A protein surface that mixes acidic and basic side chains with nonpolar patches poses an awkward chemical problem: a binder has to cover the greasy parts without stranding a charge or crowding two like charges together. The surface here belonged to the nucleotidyl transferase AbiEii toxin of a type IV toxin-antitoxin system from Actinomycetes, and the binder was a nanobody. Every structure and binding outcome below was computed, and none was measured.

Target sequence: MDPLHEQAVKIGLAATQRFGFALAGGYAVQAHGFLTRRSEDVDLFTSTGGDFDAAVVAALEAYRQAGLTAETTMVNPGFARLLLTDADGHSVRVEMGVDWRAHPPVTLEIGPVLHPDDTVGNKVAALYSRAEVRDFVDVNAVLRSGRYSADDLTRLAANADPGFDTGMFSVALSALDRIPDQAIAYHGLSESEIDRLRGRFREWDESLSSRERPDGV

Starting nanobody: QVQLQESGGGLVQAGGSLRLSCAASGQTFSIGSMGWFRQAPGKEREFVALIFLSVGITYYADSVQGRFTISRDNAETTVYLQMNSLKPEDTAVYYCAARALIYSDESESRFYWGQGTQVTVSS

This is the structural model for those sequences.
Amino acid sequence: MDPLHEQAVKIGLAATQRFGFALAGGYAVQAHGFLTRRSEDVDLFTSTGGDFDAAVVAALEAYRQAGLTAETTMVNPGFARLLLTDADGHSVRVEMGVDWRAHPPVTLEIGPVLHPDDTVGNKVAALYSRAEVRDFVDVNAVLRSGRYSADDLTRLAANADPGFDTGMFSVALSALDRIPDQAIAYHGLSESEIDRLRGRFREWDESLSSRERPDGV
Amino acid sequence: QVQLQESGGGLVQAGGSLRLSCAASGQTFSIGSMGWFRQAPGKEREFVALIFLSVGITYYADSVQGRFTISRDNAETTVYLQMNSLKPEDTAVYYCAARALIYSDESESRFYWGQGTQVTVSS
């Protein structure tokens, strides 16, 4: 983990422990052992919104006491984005949010981390919503781990969303056909790893498609 | 919470054109994708068209490819379905759908449906 990002995680979680915050997003995926790549953001989520503003103030104070420049760049009900800058001019975004979770966080060496089911469920939801390259890379790492099947991930996507639509999810998966190999390789995958990634998502998409018998069977 | 409002449905003769609109409003971090589904009487709801708003990638059902075009406005809060060369089999209730991230790009997303707008194509 990038040293500034690790500092942001440890200080942020320590400052907000009493508010129930846990590491989420890409670094939660990494903490569960699915990925080793750097995430662009640090994400800290809680399931209880009653003291959210106080938690943001506590995080800002802790970051500033550690010698970081810390400021909010976006504030909405139950969400805040912080920009942290160190003395060398390196920066990281920290996103703090109130979000639903099915399970209590697990405690790892880094601190409280979102439960693996909630972590991977959020990654499948991001893929479903926008179908970006990083979403495919992250979900592929989950599939490659063998800890979750495609059926498990489909179930996680559907359980918290009564509006889940298999047809729209299949279209999201098929967006991978429009992503060039070079864009995937930028995330550190070899040519053979990209081929396996495409195979996994094609197989998943096929399992979701309406299965009509061919005419003349 | 996201609200979707369709407009532009109606009665049109075969070979004619209609343009449907779907305006998204309400509390959201970002809408990742929007699209159209349709349901004819006695049939299952079927996919028509989809756009991924960030990347601009579009998809169409085979039955409408080359006749229908999905597009968006500059603010990306309204999408359109231009329907050309309409056929009686295009008669259906057309539903707008969206998938939105409610808080951030690492938060849970939700799937939303509009109320539907009737399109009737007479021969």
């Amino acid at each position: 983990m990038d040293p500034l990002h690790e500092q942001a995680v440890k200080i942020g979680l320590a400052a907000t422990q009493r508010f129930g915050f846990a590491l989420a997003g890409g670094y939660a995926v990494q903490a569960h052992g699915f990925l080793t790549r750097r995430s662009e953001d640090v994400d800290l989520f809680t399931s209880t919104g009653g003291d959210f503003d106080a938690a943001v103030v506590a995080a800002l104070e802790a970051y500033r006491q550690a010698g970081l420049t810390a400021e909010t760049t976006m504030v909405n009900p139950g969400f805040a984005r912080l920009l942290l800058t160190d003395a060398d001019g390196h920066s990281v975004r920290v996103e703090m949010g109130v979000d639903w979770r099915a399970h209590p966080p697990v405690t790892l060496e880094i601190g409280p981390v979102l439960h693996p089911d909630d972590t991977v469920g959020n990654k499948v939801a991001a893929l479903y919503s926008r179908a970006e390259v990083r979403d495919f890379v992250d979900v592929n790492a989950v599939l490659r781990s063998g800890r979750y099947s495609a059926d498990d991930l489909t179930r996680l996507a559907a359980n918290a969303d009564p509006g889940f639509d298999t047809g729209m999810f299949s279209v999201a998966l098929s967006a991978l056909d429009r992503i060039p190999d070079q864009a995937i390789a930028y995330h550190g995958l070899s040519e053979s790893e990209i081929d396996r990634l495409r195979g996994r998502f094609r197989e998943w998409d096929e399992s979701l498609s309406s299965r009509e018998r061919p005419d003349g069977v | 919470q996201v609200q979707l409002q369709e407009s532009g449905g109606g009665l049109v003769q075969a070979g004619g054109s209609l343009r449907l609109s779907c305006a998204a409003s309400g509390q959201t971090f970002s809408i990742g994708s929007m699209g159209w589904f349709r349901q004819a009487p006695g049939k299952e709801r079927e996919f028509v068209a989809l756009i991924f708003l960030s990347v601009g990638i579009t998809y169409y059902a085979d039955s409408v490819q080359g006749r229908f075009t999905i597009s968006r406005d500059n603010a990306e809060t309204t999408v359109y379905l231009q329907m050309n060369s309409l056929k009686p089999e295009d008669t259906a209730v057309y539903y707008c759908a969206a998938r939105a991230l409610i808080y951030s790009d690492e938060s849970e997303s939700r799937f939303y449906w509009g109320q539907g707008t009737q399109v009737t194509v007479s021969s």

Residues are numbered sequentially along each chain, with no antibody numbering scheme. Each trial was compared with the incumbent, the best design up to that point.

The first trial combined F52D in the binder's CDR2 with R99E in CDR3, and the modelled interface deteriorated sharply. F52 had rested against the target's R130, A131, V171 and A172, while R99 had lain along Y128 and S129 and formed a salt bridge with D161. The variant could not be placed reliably. Putting a charge on a mostly nonpolar patch and facing D161 with another acid were both plausible causes.

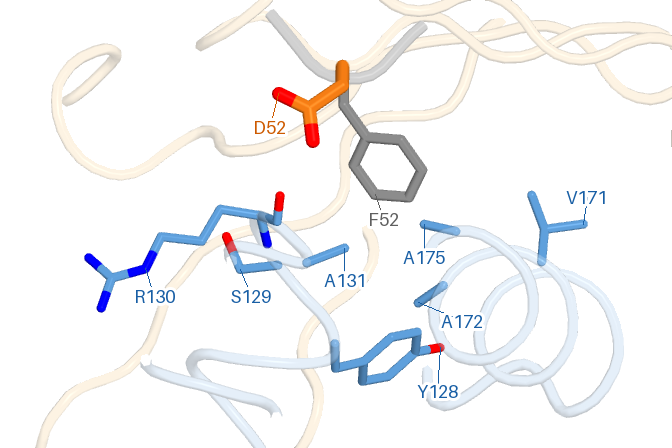
F52D overlaid on the earlier pose near target R130, A131, V171 and A172, with the old side chain gray, the new one orange and target residues blue. Dashes in these pictures mark polar contacts in a single prediction; the discussion ignores those that don't recur across predictions.

Next came I57E in CDR2 and D105W in CDR3, which underperformed in silico and yielded no dependable pose. I57 had packed against the target's R178, and D105 had formed salt bridges with R130 and R134. Tryptophan could not supply that charge pairing, and any attraction between glutamate and R178 was apparently not enough to rescue the pair.

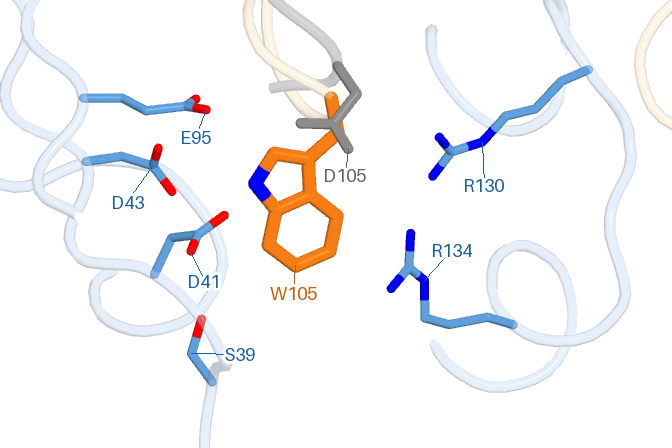
D105W near target R130 and R134.

With Y103F in CDR3, the modelled interface held about level. Tyrosine had touched the target's F79 and V98; phenylalanine kept F79 and also lay against F45, G97 and D99. Elsewhere, binder E106 came close to the like-charged target D138. The hydroxyl seemed dispensable, but removing it brought no advantage, so tyrosine stayed.

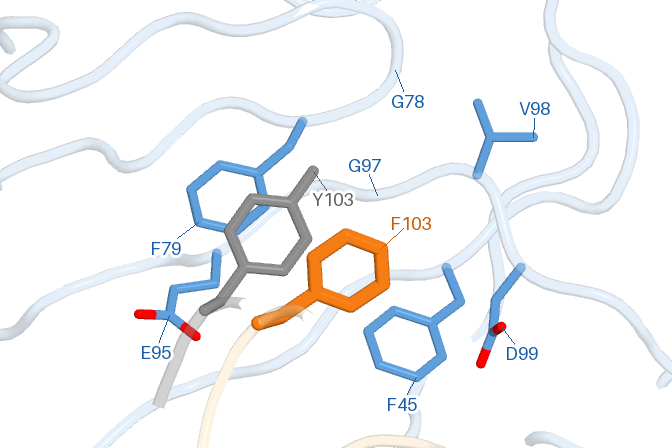
Y103F near target F45, F79, G97 and D99, with the old binder overlaid on the new pose.

L50R in CDR2, together with F111Y in CDR3, underperformed badly in silico. L50 had packed on the target's M168 and F111 on G163, and no convincing arrangement emerged without them. A charged arginine against methionine looked the harsher replacement, though this trial could not separate the two.

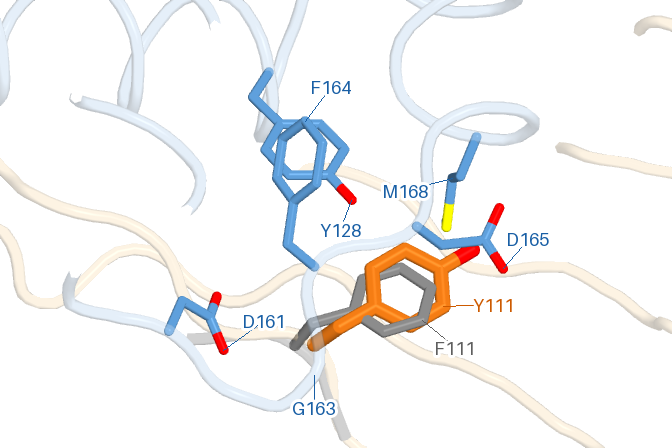
F111Y overlaid on the earlier pose near target Y128, G163 and M168.

The modelled interface deteriorated when S109D and R110K were made in CDR3. S109 had hydrogen-bonded to the backbone of target A125, whereas R110 had no consistent partner. The variant's placement was uncertain, but a larger residue may have fitted poorly where serine had approached the helix so closely.

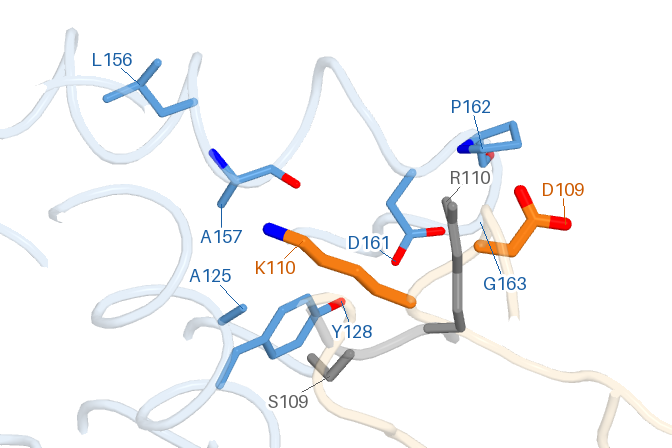
S109D and R110K overlaid on the earlier pose near target A125, Y128 and D161.

Pairing S33D in CDR1 with R99S made the modelled interface deteriorate severely, with no trustworthy pose. Binder S33 had held the backbone of target S129 through both its main chain and its side chain. Aspartate probably could not mimic the serine hydroxyl as a donor, and serine at 99 had neither the reach nor the charge to pair with D161.

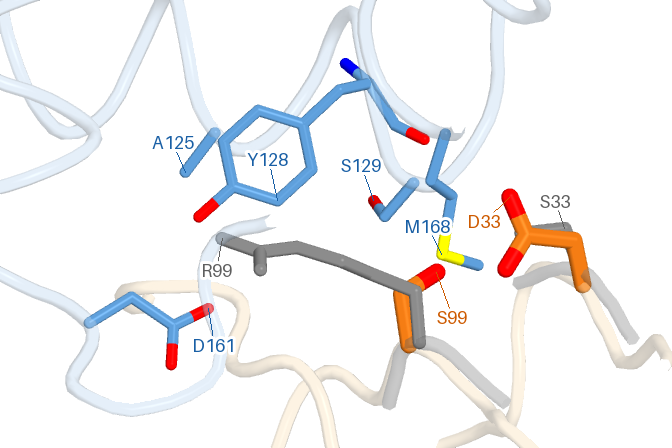
R99S and S33D near target Y128, S129 and D161.

On its own, A100N in CDR3 underperformed the incumbent in silico. Alanine had only grazed the target's S129, and the variant found no settled position. So light a contact did not explain the loss, although asparagine may have been too large for this spot.

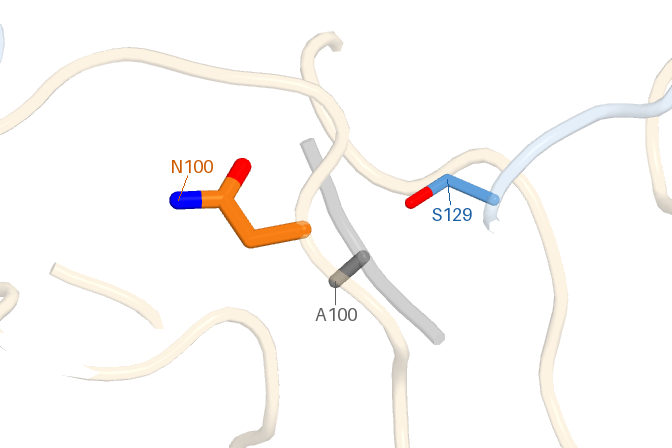
A100N beside target S129.

R99F and S109L came next, and the design fell far behind in silico, again without a reliable pose. Both replacements traded polar groups for hydrocarbon, ruling out the side-chain links to target D161 and the A125 backbone. Extra nonpolar bulk did not appear to compensate.

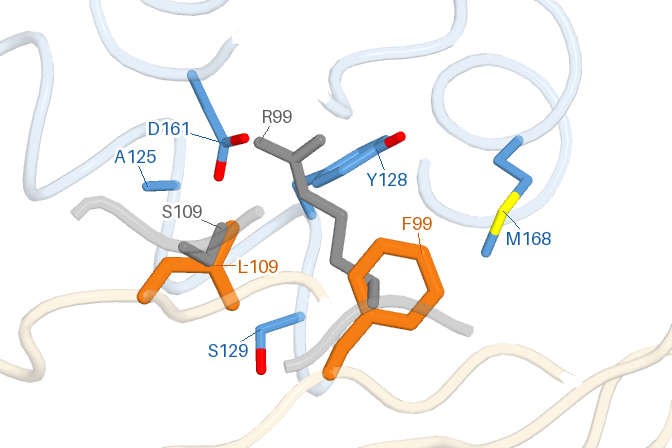
R99F and S109L near target A125, Y128 and D161.

A100S and E106K, both in CDR3, improved the modelled interface greatly and were carried forward. E106 had formed a salt bridge with the target's K123 and a backbone hydrogen bond to N122, but had also sat near the like-charged D43. K106 packed against target W100 instead, and the backbone of binder S100 hydrogen-bonded to S129.

The whole pose shifted. In CDR1, Q27 reached the backbone of target P77 and F29 settled on N76 and F79, while the binder's F52 left V171, Y103 left F79, and D105 lost its salt bridge to R130. Relief of the repulsion with D43 may have helped, but neither replacement could be credited alone.

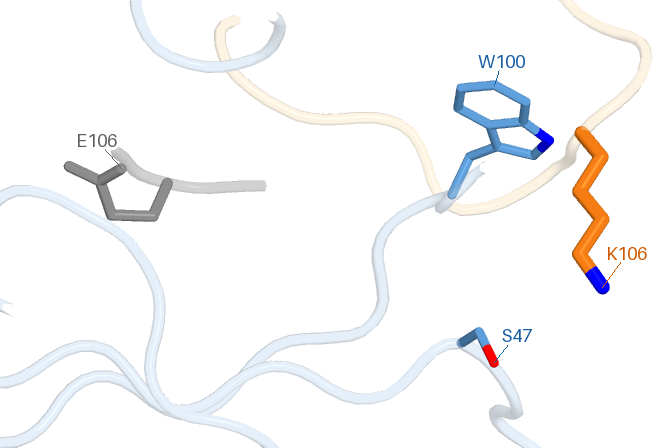
E106K near target S47 and W100, with the old binder overlaid on the new pose.

Against this new incumbent, R99W underperformed by a wide margin in silico. Tryptophan still packed on the target's Y128 and S129 and added M168, but the salt bridge to D161 and the hydrogen bond to S129 were gone, as was binder S100's backbone bond. New polar links from binder R110 to target D99 and N122 did not make up for it. This isolated replacement suggested that position 99 needed arginine's charge and hydrogen bonding as well as its bulk, consistent with the earlier variants there.

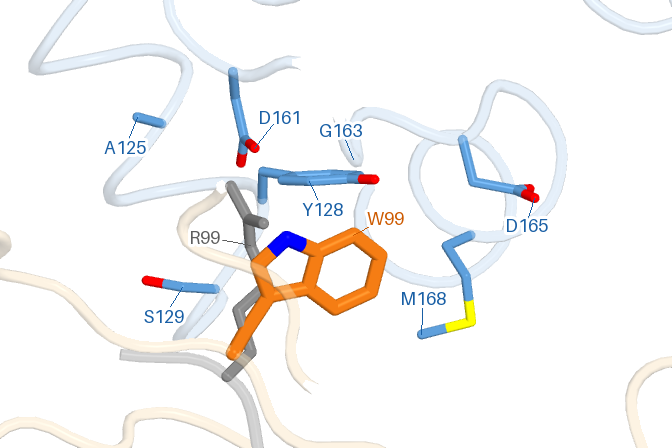
R99W near target Y128, S129, D161 and M168.

The trial of S33G with R110L ended in a steep deterioration of the modelled interface, leaving the pose unresolved. Glycine removed the hydroxyl that had bonded to the backbone of target S129. R110 by now lay against A125 and D161, with a backbone hydrogen bond to the latter, and leucine may have been a poor neighbour for that acid.

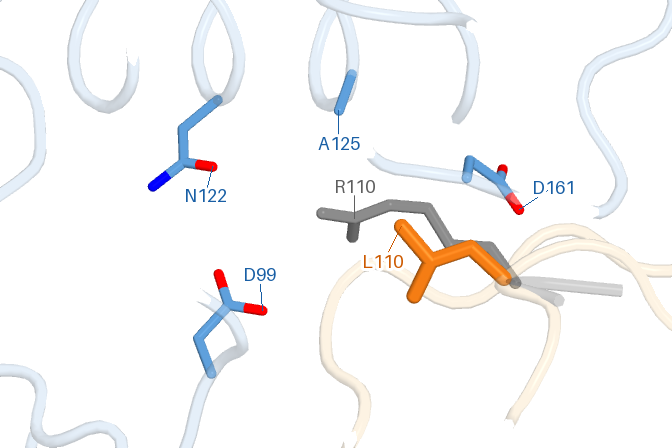
R110L near target A125 and D161.

G32K in CDR1 and S54A in CDR2 underperformed heavily in silico. Glycine had just brushed the target's S129 and R130, and lysine now pressed against the like-charged R130. Alanine lost serine's hydrogen bond to E132 and scarcely reached it. The pose moved, breaking the main-chain bonds from binder S33 and S100 to S129 and pulling V55 off E132. Crowding, repulsion and the missing hydroxyl could all have contributed.

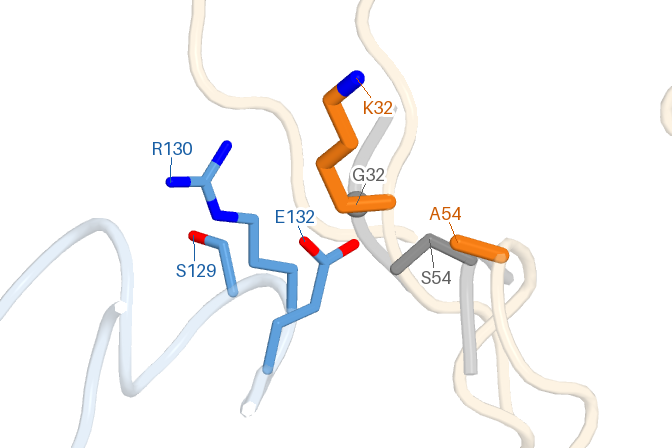
G32K and S54A near target S129, R130 and E132.

With I102R and S104R in CDR3, the modelled interface improved, and the pair joined the incumbent. I102 had packed on the target's F45 and D99; arginine kept F45 and formed a salt bridge with E95. R104 packed against V98, which serine had hardly reached. Long, positive side chains seemed to suit this strand and its acidic residues, though their separate shares were unknown.

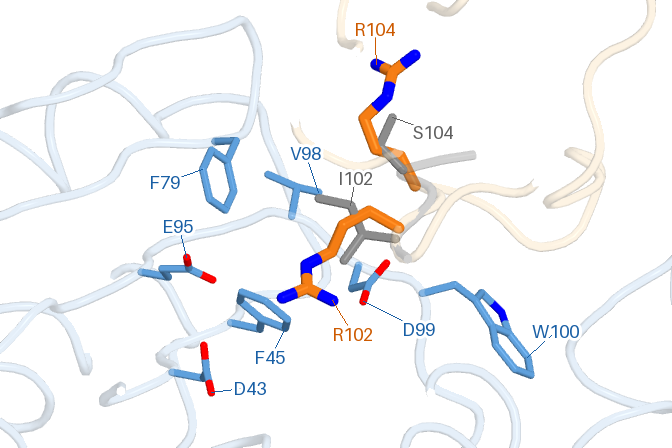
I102R and S104R near target F45, E95, V98 and D99.

F111W then outperformed the incumbent in silico and was kept. Phenylalanine had packed on the target's Y128 and G163. Tryptophan stayed on G163, reached M168 and hydrogen-bonded to the G163 backbone, something the indole NH can do and a phenyl ring cannot. Binder F52 regained V171 and R104 paired its backbone with that of V98, while the S100 bond to S129, the K106 contact with W100 and Y59's packing on R178 lapsed. The larger ring and its donor plausibly accounted for the gain.

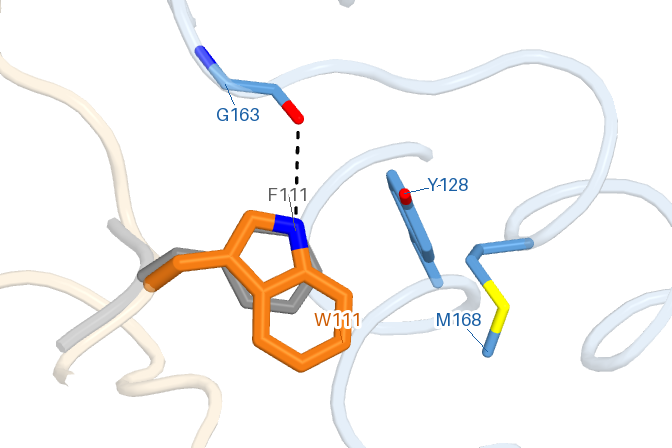
F111W near target Y128, G163 and M168.

R102N left the modelled interface essentially unchanged and was not adopted. By this stage R102 no longer showed its salt bridge to target E95 and simply packed on F45, as asparagine also did. Binder R104 lost its links to V98 and D99, while S100 and Y103 gained backbone hydrogen bonds to S129 and D99. A positive charge at 102 thus appeared optional.

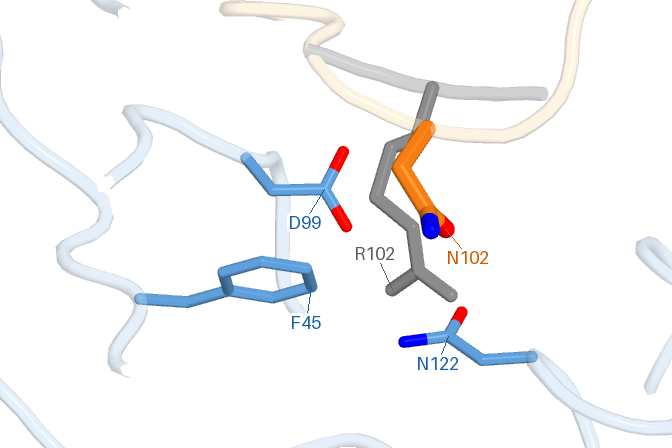
R102N near target F45, D99 and N122.

The best design overall carried A100S, I102R, S104R, E106K and F111W. It far outperformed the starting nanobody in silico, with a confidently predicted interface.

Final nanobody: QVQLQESGGGLVQAGGSLRLSCAASGQTFSIGSMGWFRQAPGKEREFVALIFLSVGITYYADSVQGRFTISRDNAETTVYLQMNSLKPEDTAVYYCAARSLRYRDKSESRWYWGQGTQVTVSS

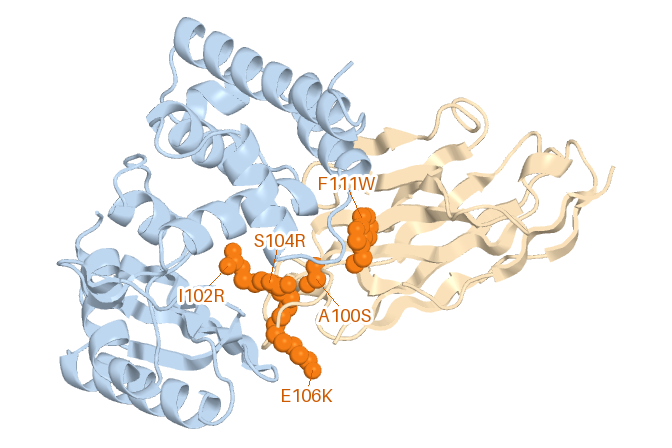
The final complex, with the target pale blue, the binder pale orange and the side chains that differ from the start as orange spheres.

For this target, the predictions favor a binder anchored around S129 and D161. Arginine at binder position 99 has the clearest support, since it packs along Y128 while bonding to both. Serines at 33 and 54 supply hydroxyls for the S129 backbone and E132, and arginine at 110 lies against D161, although these were changed only in pairs. Nonpolar surface is favored over the helix bearing M168 and V171, from F37, F47, F52 and Y59, with tryptophan at 111 also donating to the G163 backbone. The target's F45 and F79 are met by aromatic rings at binder positions 29 and 103, arginine at 104 complements D99, and position 102 tolerates some variety.

The predictions argue against giving up arginine at 99, even for a large aromatic, and against asparagine at 100. More tentatively, because the evidence came from paired replacements, they disfavor an acid at 106 near target D43, charges at 50 and 52, bulk at 32 and 109, and the loss of the serine hydroxyls at 33 and 54.